Designing an antibody Fv against PatD

The target is heterocyst frequency control protein PatD from Oscillatoriales, possibly one domain of it.

Target sequence: MLTSMLPPEPHQQKYQEFHQALLRLQGAARETAPNRAALLKEASALQQFFQEQILSLSVEELPPELMPWLQSYHTETHKQLRLLAADLSFWQAARQPGTIEQRSAQVRTRLETLISYSETVLG

Starting Fv, with heavy (H:) and light (L:) chains each numbered sequentially: VH: EVQLVESGAEVKKPGSSVKVSCMASGGTFRKYAFSWVRQAPGQGLEWMGGILPKSGLTNYAQKFQGRVTITADASTSTVYMELSSLRSEDTAVYYCARGRSSRYSGPFSINMGVWGQGTTVTVSS VL: QSALTQPASLSGSPGQSITISCSGSSSNIGRYNFVSWYQQHPGKAPKLIIYDVSKRPSGVSDRLSGSKSGTTASLTISGLQAEDEADYYCSSLVDFLTLVFGGGTKLTVL

Backbone model:
């Protein structure tokens, strides 16, 4: 029997799409002169995708032993996405070099957390 | 039947490092999560951290952050734990543990179903 | 210094039932359904006896059961036998990527 960290398609595709979008956002945030306003807009779109495409997934098709972890992942990731939006807003508003660096470091840490969480549901 | 075989006992001086190995036999290594747990003499169990070998994801308990490194080598089905800047209070038995099943159970074998025999590490001058 | 509190020791007579508590908080046991229990006999590695609050691995006696209510998890051993004399540890997720063990309970069967 093949090991599956996720339920069958299409659920796996949605989790994979979210993971890839997080990686793209991380890459954009690490650019030499990142466009902070565009990053905030991208993060908002990603939060909407998570809410509409992942939180809405039916769980009837899942083995009962998978459901508690996926529900916890949904809750924790939703919280982290709201915090990411706040972090990006603070970064966009920052004007002093020390504050800009501090806010960018927090955004990087937040994205690392989100990516680590997403890896637990890919397998 | 899956077995976890750990490397032999070690005696170390304060300030040095130790690297303990844990070889998994009889199963698909990459499909499972692994943890390291230690137990000082007369004390309870203490989770140090874990690894998902497939992705390389690691996480460590805050107490050990900065001193512990957990790695995996899929070609030898071996997980390693390295603890640096050793002190006398690091004297303990160090266990590796594997998740109970390959089914989804979280990132670091939150249900530790298979345990190594333990490796005694003694830190003394 | 564990986020999970267990009684340090308990005792019971053969044939009795005992319950070992594992008290946490709304951020761990109250938040997640990932409580495990481990039995450890002297000189041996721990053995998983309960996972996901109440599930038993194959080969674990049905005399052992787990539950939780609010922020406290419980391990109940019915029909105590001499072989149940051991140290018992609970564990829980305390954030999404971090585990913690309780301080342990020494169970004596008299």
């Amino acid at each position: 029997m093949l090991t599956s960290m996720l339920p069958p398609e299409p659920h796996q595709q949605k989790y994979q799409e979210f993971h890839q979008a997080l990686l793209r956002l991380q890459g954009a945030a690490r650019e030499t002169a990142p466009n902070r306003a565009a990053l905030l807009k991208e993060a908002s779109a990603l939060q909407q995708f998570f809410q509409e495409q992942i939180l809405s997934l039916s769980v009837e098709e899942l083995p009962p032993e998978l459901m508690p972890w996926l529900q916890s992942y949904h809750t924790e990731t939703h919280k982290q996405l709201r915090l990411l939006a706040a972090d990006l807003s603070f970064w966009q508003a920052a004007r002093q070099p020390g504050t800009i660096e501090q806010r960018s470091a927090q955004v990087r840490t937040r994205l690392e957390t989100l990516i680590s969480y997403s890896e637990t549901v890919l397998g | 039947e899956v077995q976890l075989v750990e490397s032999g006992a070690e005696v170390k001086k304060p300030g040095s490092s130790v690297k303990v190995s844990c070889m998994a036999s009889g199963g698909t290594f990459r499909k499972y999560a692994f943890s390291w747990v230690r137990q000082a003499p007369g004390q309870g169990l203490e989770w140090m951290g874990g690894i998902l070998p497939k992705s390389g994801l690691t996480n460590y308990a805050q107490k050990f952050q900065g001193r512990v490194t957990i790695t995996a080598d899929a070609s030898t089905s071996t997980v390693y734990m390295e603890l640096s800047s050793l002190r006398s209070e690091d004297t303990a038995v160090y266990y590796c543990a594997r998740g109970r099943s390959s089914r989804y159970s979280g990132p670091f074998s939150i249900n530790m179903g298979v345990w190594g025999q333990g490796t005694t590490v003694t830190v003394s001058s | 210094q564990s986020a999970l509190t267990q009684p340090a020791s308990l005792s019971g007579s053969p044939g009795q039932s005992i319950t070992i508590s594992c008290s946490g908080s709304s951020s761990n046991i109250g938040r997640y359904n990932f409580v495990s229990w481990y039995q450890q006999h002297p000189g041996k590695a721990p053995k998983l006896i309960i996972y996901d609050v109440s599930k038993r691995p194959s080969g674990v006696s049905d005399r052992l059961s787990g539950s939780k209510s609010g922020t406290t998890a419980s391990l109940t051993i019915s029909g105590l036998q001499a072989e149940d004399e051991a140290d018992y540890y609970c564990s829980s997720l305390v954030d999404f990527l971090t585990l913690v063990f309780g301080g342990g309970t020494k169970l004596t069967v008299l």

All structures and binding effects here are computed predictions, and nothing has been measured.

1. Pairing H:S101A in CDR-H3 with L:V94A in CDR-L3 ranks worse than the starting design, which remains the baseline. Neither original residue holds a steady contact with PatD, yet the candidate cannot be placed on the target reliably. The contacts don't explain the loss.

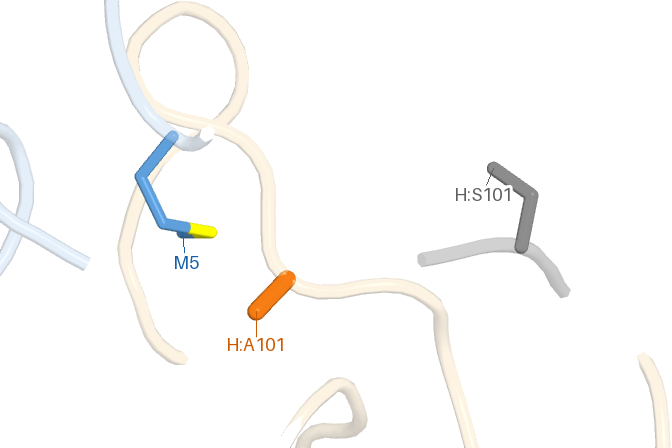
H:S101A near target M5, overlaid on the baseline pose, with the old side chain gray, the new one orange and target residues blue. Throughout, dashed lines are the polar contacts of just the one model drawn; the text follows the consensus of the predictions, so the two can differ.

2. H:K31I with H:G106R ranks far lower. H:K31 in CDR-H1 only grazes target T3, and H:G106 in CDR-H3 grazes target W69. The candidate has no dependable binding pose. A long, charged arginine may not fit where glycine sat, though the isoleucine could also contribute.

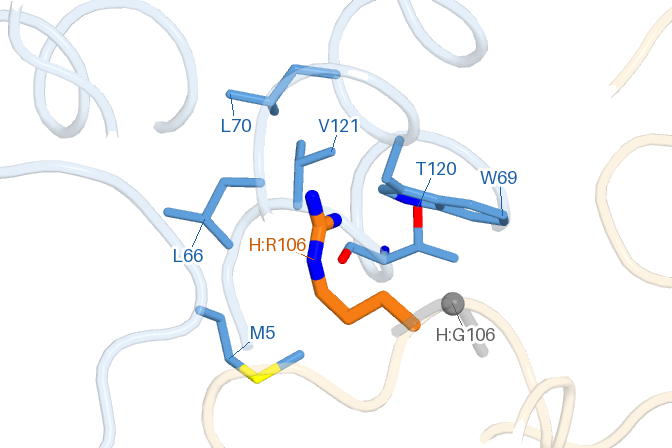
H:G106R overlaid on the baseline pose, among target M5, L66, W69, L70, T120 and V121.

3. Combining H:S102Q and L:Y32L is expected to reduce affinity sharply. H:S102 only brushes target T3, but L:Y32 in CDR-L1 rests against target E76 and hydrogen-bonds to it. Leucine has neither the ring nor the hydroxyl, which may be part of why the pose becomes uncertain.

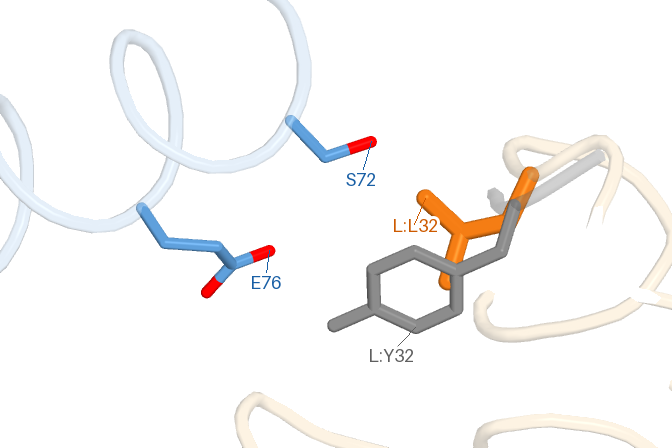
L:Y32L overlaid on the baseline pose, beside target S72 and E76.

4. H:R103H plus H:G106F, both in CDR-H3, is far inferior by the score. H:R103 lies against target E65 and forms a salt bridge that a shorter, mostly neutral histidine would struggle to keep. No convincing pose emerges, and this is again a candidate with bulk in place of H:G106.

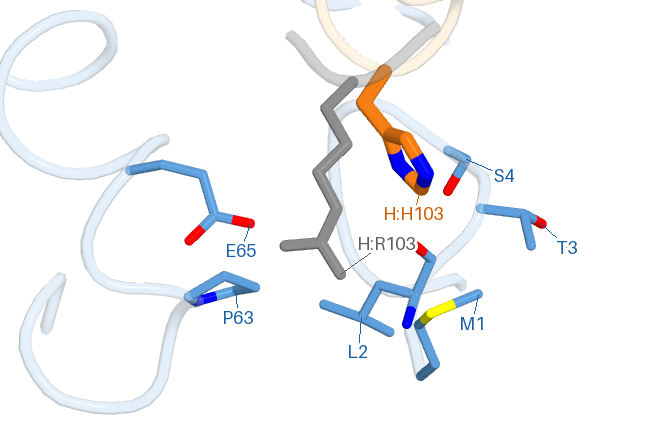
H:R103H with target M1 to S4, P63 and E65.

5. With H:L57F and H:S102D, predicted affinity decreases steeply. H:L57 in CDR-H2 sits against target S116 on a helix, while H:S102 makes only a glancing contact. The candidate's placement is unreliable, so crowding by the ring and an unwelcome negative charge are both just possibilities.

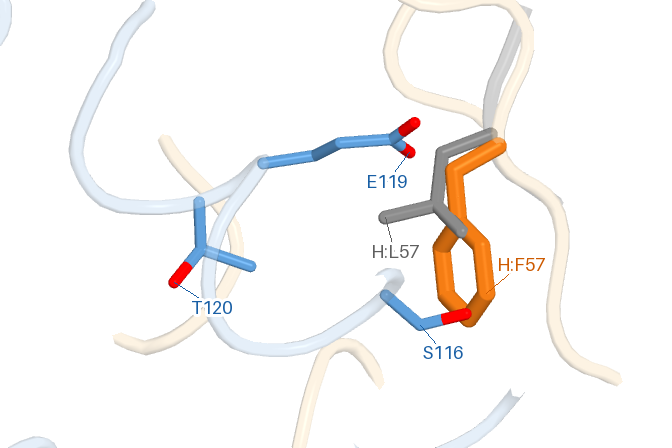
H:L57F overlaid on the baseline pose, near target S116, E119 and T120.

6. H:K31Q together with L:D52Q ranks better and becomes the baseline. H:Q31 gives up the lysine's faint touch on target T3. In CDR-L2, L:Q52 hydrogen-bonds to the backbone of target E65, where the aspartate had no steady partner. That glutamate also gains a salt bridge from H:R100 and a hydrogen bond from L:Y51, and H:L52 settles against target T120. Removing a negative charge near E65 plausibly helps, although neither mutation is tested alone.

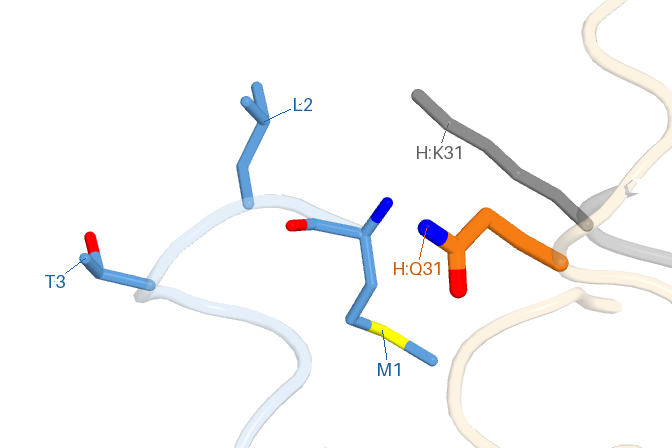
H:K31Q near target M1, L2 and T3.

7. H:S109G and L:F96M are expected to enhance affinity, and both are carried forward. Position H:109 in CDR-H3 has no steady target contact before or after. In CDR-L3, L:M96 covers the same helical patch as the phenylalanine: target W69, S72, Y73, E76 and Y117. A flexible methionine may fit it more comfortably, or glycine may ease the heavy-chain loop. The gain comes despite L:Y32 losing its hydrogen bond to target E76.

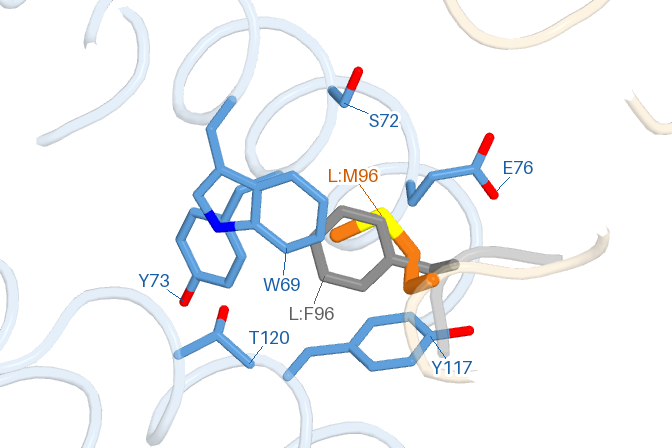
L:F96M against target W69, S72, Y73, E76, Y117 and T120.

8. The candidate carrying H:R30S and H:S55R ranks higher and takes over as the baseline. Neither residue at H:30 engages the target steadily. In CDR-H2, H:S55 lay against target E119, whereas the longer H:R55 reaches target L122, and H:K54 loses a hydrogen bond to the backbone of target G123. The arginine's contact is packing, with no salt bridge, so any benefit from it may come from its reach.

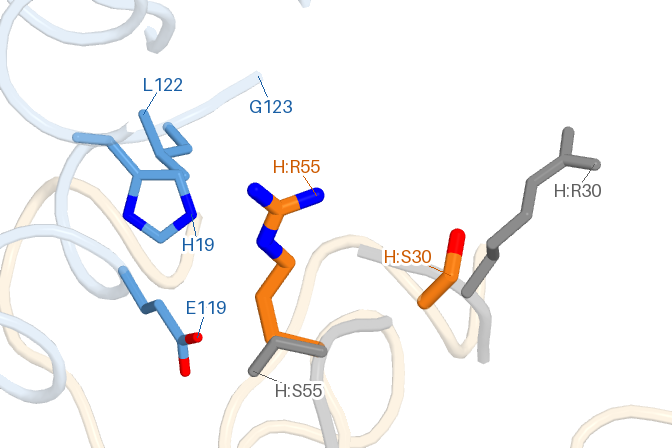
H:S55R and H:R30S, shown with target H19, E119, L122 and G123.

9. H:S101A alongside L:F34M ranks far worse. In this baseline H:S101 hydrogen-bonds to target E65, which alanine cannot do. In CDR-L1, L:F34 touches target P68 and W69, and the methionine keeps only W69. The pose shifts, losing the H:R100 salt bridge to E65, the H:L52 contact with T120 and a hydrogen bond from H:S102 to the backbone of target M5. New packing, H:R103 on target V121 and L:L93 on W69, does not appear to compensate.

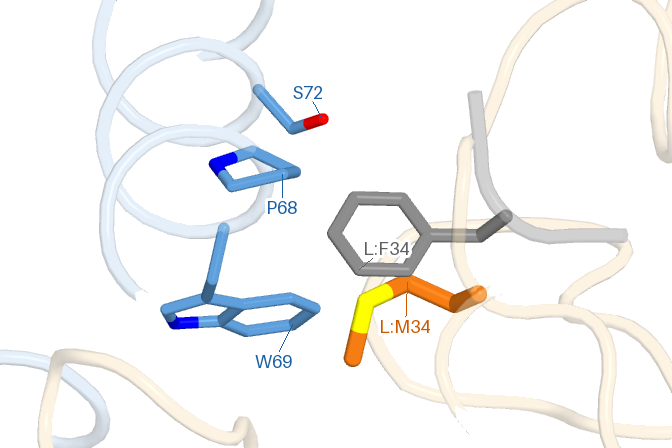
L:F34M beside target P68, W69 and S72.

10. L:F34M with L:L99V leaves predicted affinity about the same, and the baseline stays. This time L:M34 keeps both target P68 and W69, while L:99 in CDR-L3 has no steady contact either way. L:Q52 gains packing against target E65, and H:I110 loses it against W69. Since methionine is tolerated here, H:S101A is the likelier cause of the drop in candidate 9.

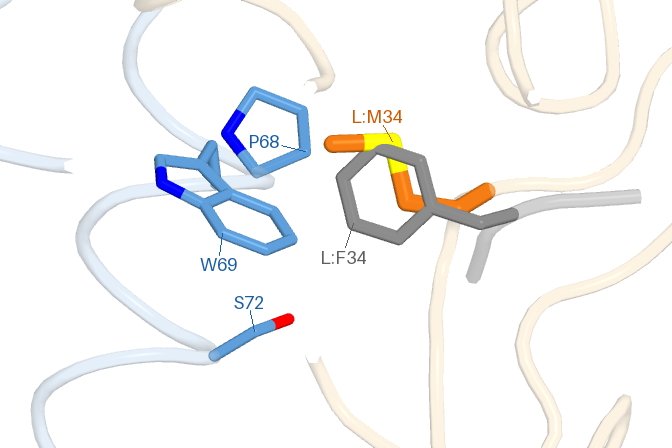
L:F34M with target P68, W69 and S72.

11. Predicted affinity decreases greatly with H:R55E and H:R103L. Both baseline arginines engage target L122, near the chain's end: H:R55 by packing, and H:R103 now by a hydrogen bond to its backbone. Leucine's side chain cannot make that bond, and the pair makes the binder more negative near an acidic surface. Either effect could underlie the lack of a credible pose.

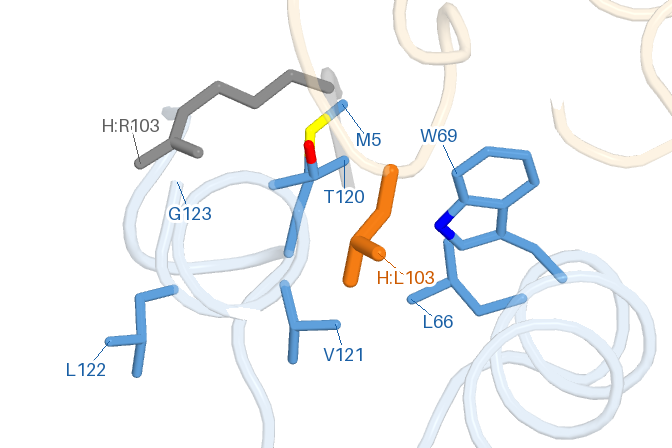
H:R103L among target M5, L66, W69 and T120 to G123.

12. H:S101Q combined with L:Q52M ranks much lower. Both positions lose their hydrogen bonds to target E65: H:Q101 merely skims target T120, and L:M52 lies against target P68. The H:R100, H:L52 and H:S102 contacts lost in candidate 9 disappear again, despite gains elsewhere such as a restored H:K54 bond to target G123. The repetition suggests that the small serine helps organize this region.

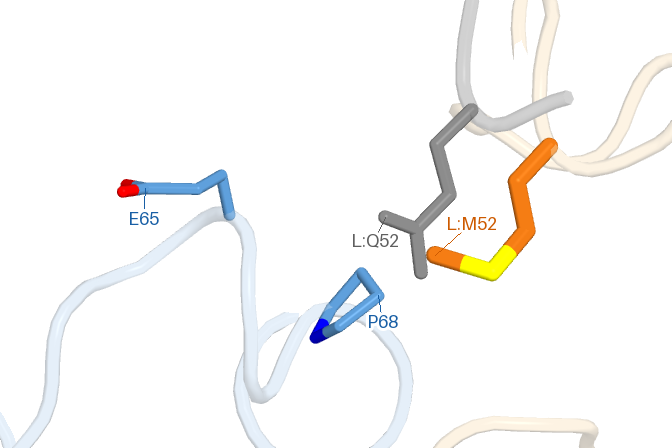
L:Q52M near target E65 and P68.

13. H:Y104M and L:R31W rank about level with the baseline and are not kept. In CDR-H3, H:Y104 nestles among target L6, P7, L66, V121 and L122, and hydrogen-bonds to the L122 backbone. Methionine loses that bond but keeps the hydrophobic contacts and adds target M5. In CDR-L1, L:R31 has a salt bridge to target E76 but sits near the like-charged K79. Tryptophan removes both interactions, hydrogen-bonding to E76 and touching target T75, while L:Y32 loses its packing on E76. The gains and losses may cancel.

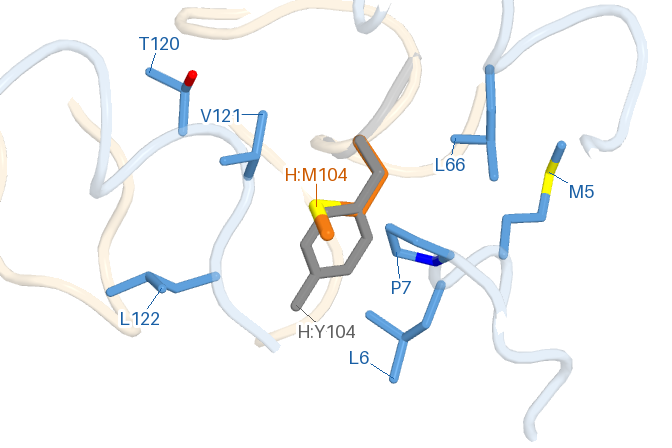
H:Y104M among target M5, L6, P7, L66 and T120 to L122.

14. H:K54H with H:Y104K is inferior by the score. Either residue at H:54 only grazes target G123. H:K104 touches just target M5 and L6, giving up most of the tyrosine's pocket and its hydrogen bond, and H:S102 loses its bond to M5. A charged amine probably suits this greasy site poorly.

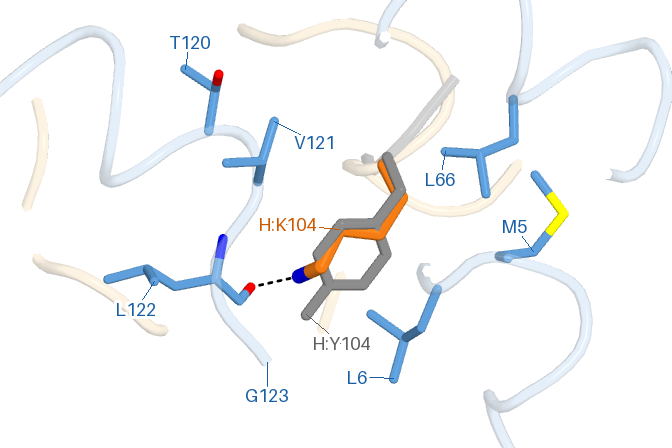
H:Y104K with target M5, L6, L66 and T120 to G123.

15. Introducing H:R103P and H:Y104M is expected to reduce affinity substantially. Both original residues hydrogen-bond to the backbone of target L122, and the candidate has no trustworthy pose. Methionine was tolerated in candidate 13, so suspicion falls on proline, which constrains the loop, or on losing both bonds at once.

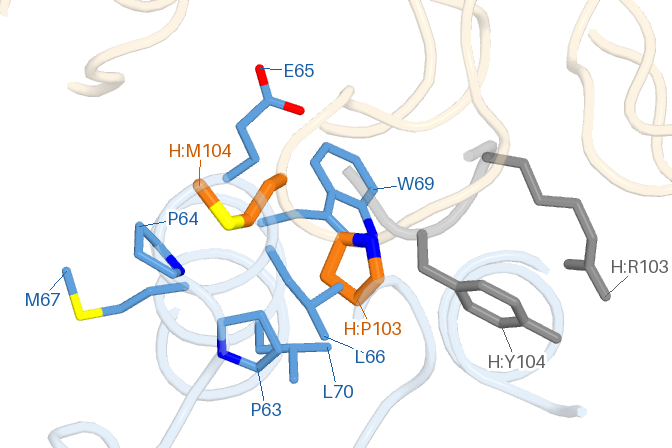
H:Y104M and H:R103P overlaid on the baseline pose, near target P63 to M67, W69 and L70.

16. H:Q31F plus the reversion L:M96F ranks worse. H:Q31 rests against target L2 in this baseline, while phenylalanine hardly reaches it. L:F96 touches the same residues as the methionine, and H:S102 loses its bond to target M5. Together with candidate 7, this hints at a preference for methionine at L:96, though both comparisons include another mutation.

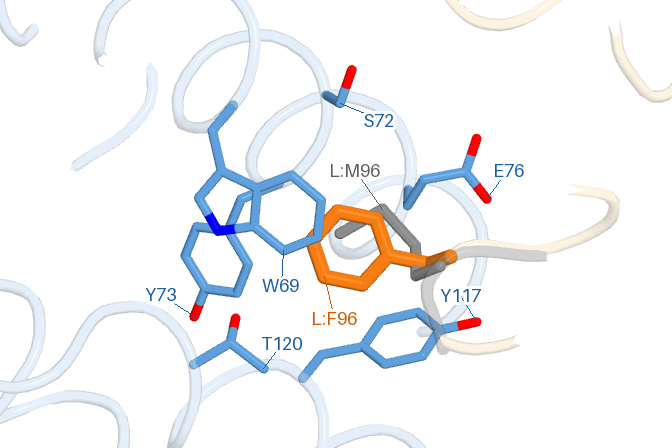
L:M96F against target W69, S72, Y73, E76, Y117 and T120.

17. H:Y104H paired with L:L97I ranks far lower. Histidine is smaller and more polar than the tyrosine that fills the hydrophobic pocket, and isoleucine changes the branching of a CDR-L3 residue lying against target Y117. With no reliable pose, the two effects cannot be separated.

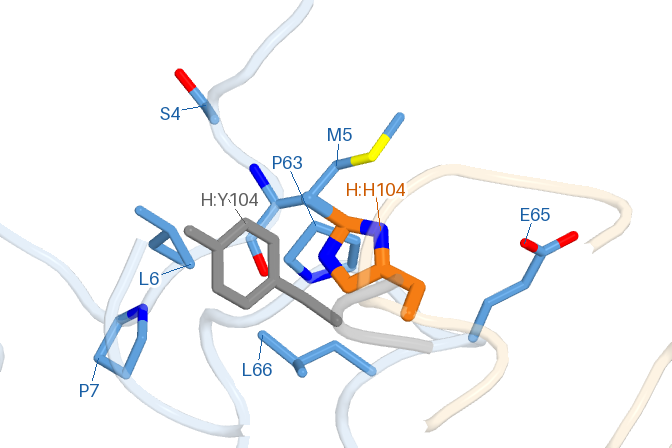
H:Y104H near target S4 to P7, P63, E65 and L66.

The best design overall is candidate 8, which ranks far better than the start and has a confidently predicted interface. It carries H:R30S, H:K31Q, H:S55R, H:S109G, L:D52Q and L:F96M.

Final sequence: VH: EVQLVESGAEVKKPGSSVKVSCMASGGTFSQYAFSWVRQAPGQGLEWMGGILPKRGLTNYAQKFQGRVTITADASTSTVYMELSSLRSEDTAVYYCARGRSSRYSGPFGINMGVWGQGTTVTVSS VL: QSALTQPASLSGSPGQSITISCSGSSSNIGRYNFVSWYQQHPGKAPKLIIYQVSKRPSGVSDRLSGSKSGTTASLTISGLQAEDEADYYCSSLVDMLTLVFGGGTKLTVL

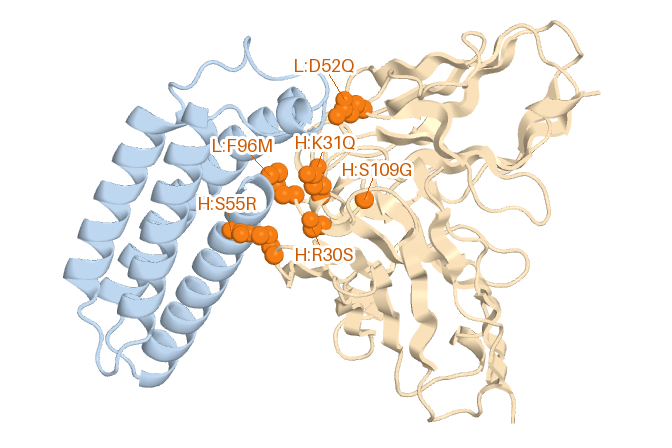
The final complex, with the target pale blue, the binder pale orange and side chains that differ from the start as orange spheres.

The predictions favor a binder that surrounds target E65 with positive charge and hydrogen-bond donors: H:R100, a small H:S101, L:Y51 and L:Q52. They also favor a large, mostly nonpolar residue at H:104, tyrosine or possibly methionine, in the pocket formed by target L6, P7, L66, V121 and L122. Arginines at H:55 and H:103 engage L122, and H:S102 holds the backbone of target M5.

On the helical face around target W69 and Y117, the modelled interface relies on hydrophobic side chains: H:P107, H:I110, L:M96, L:L97 and phenylalanine or methionine at L:34. Target E76 appears to accept arginine or tryptophan at L:31.

The rankings argue against bulk at H:106, lysine or histidine at H:104, an acid at L:52, and replacing H:S101, H:S102 or H:R103. Every candidate changes two residues, so these preferences are inferences from paired mutations.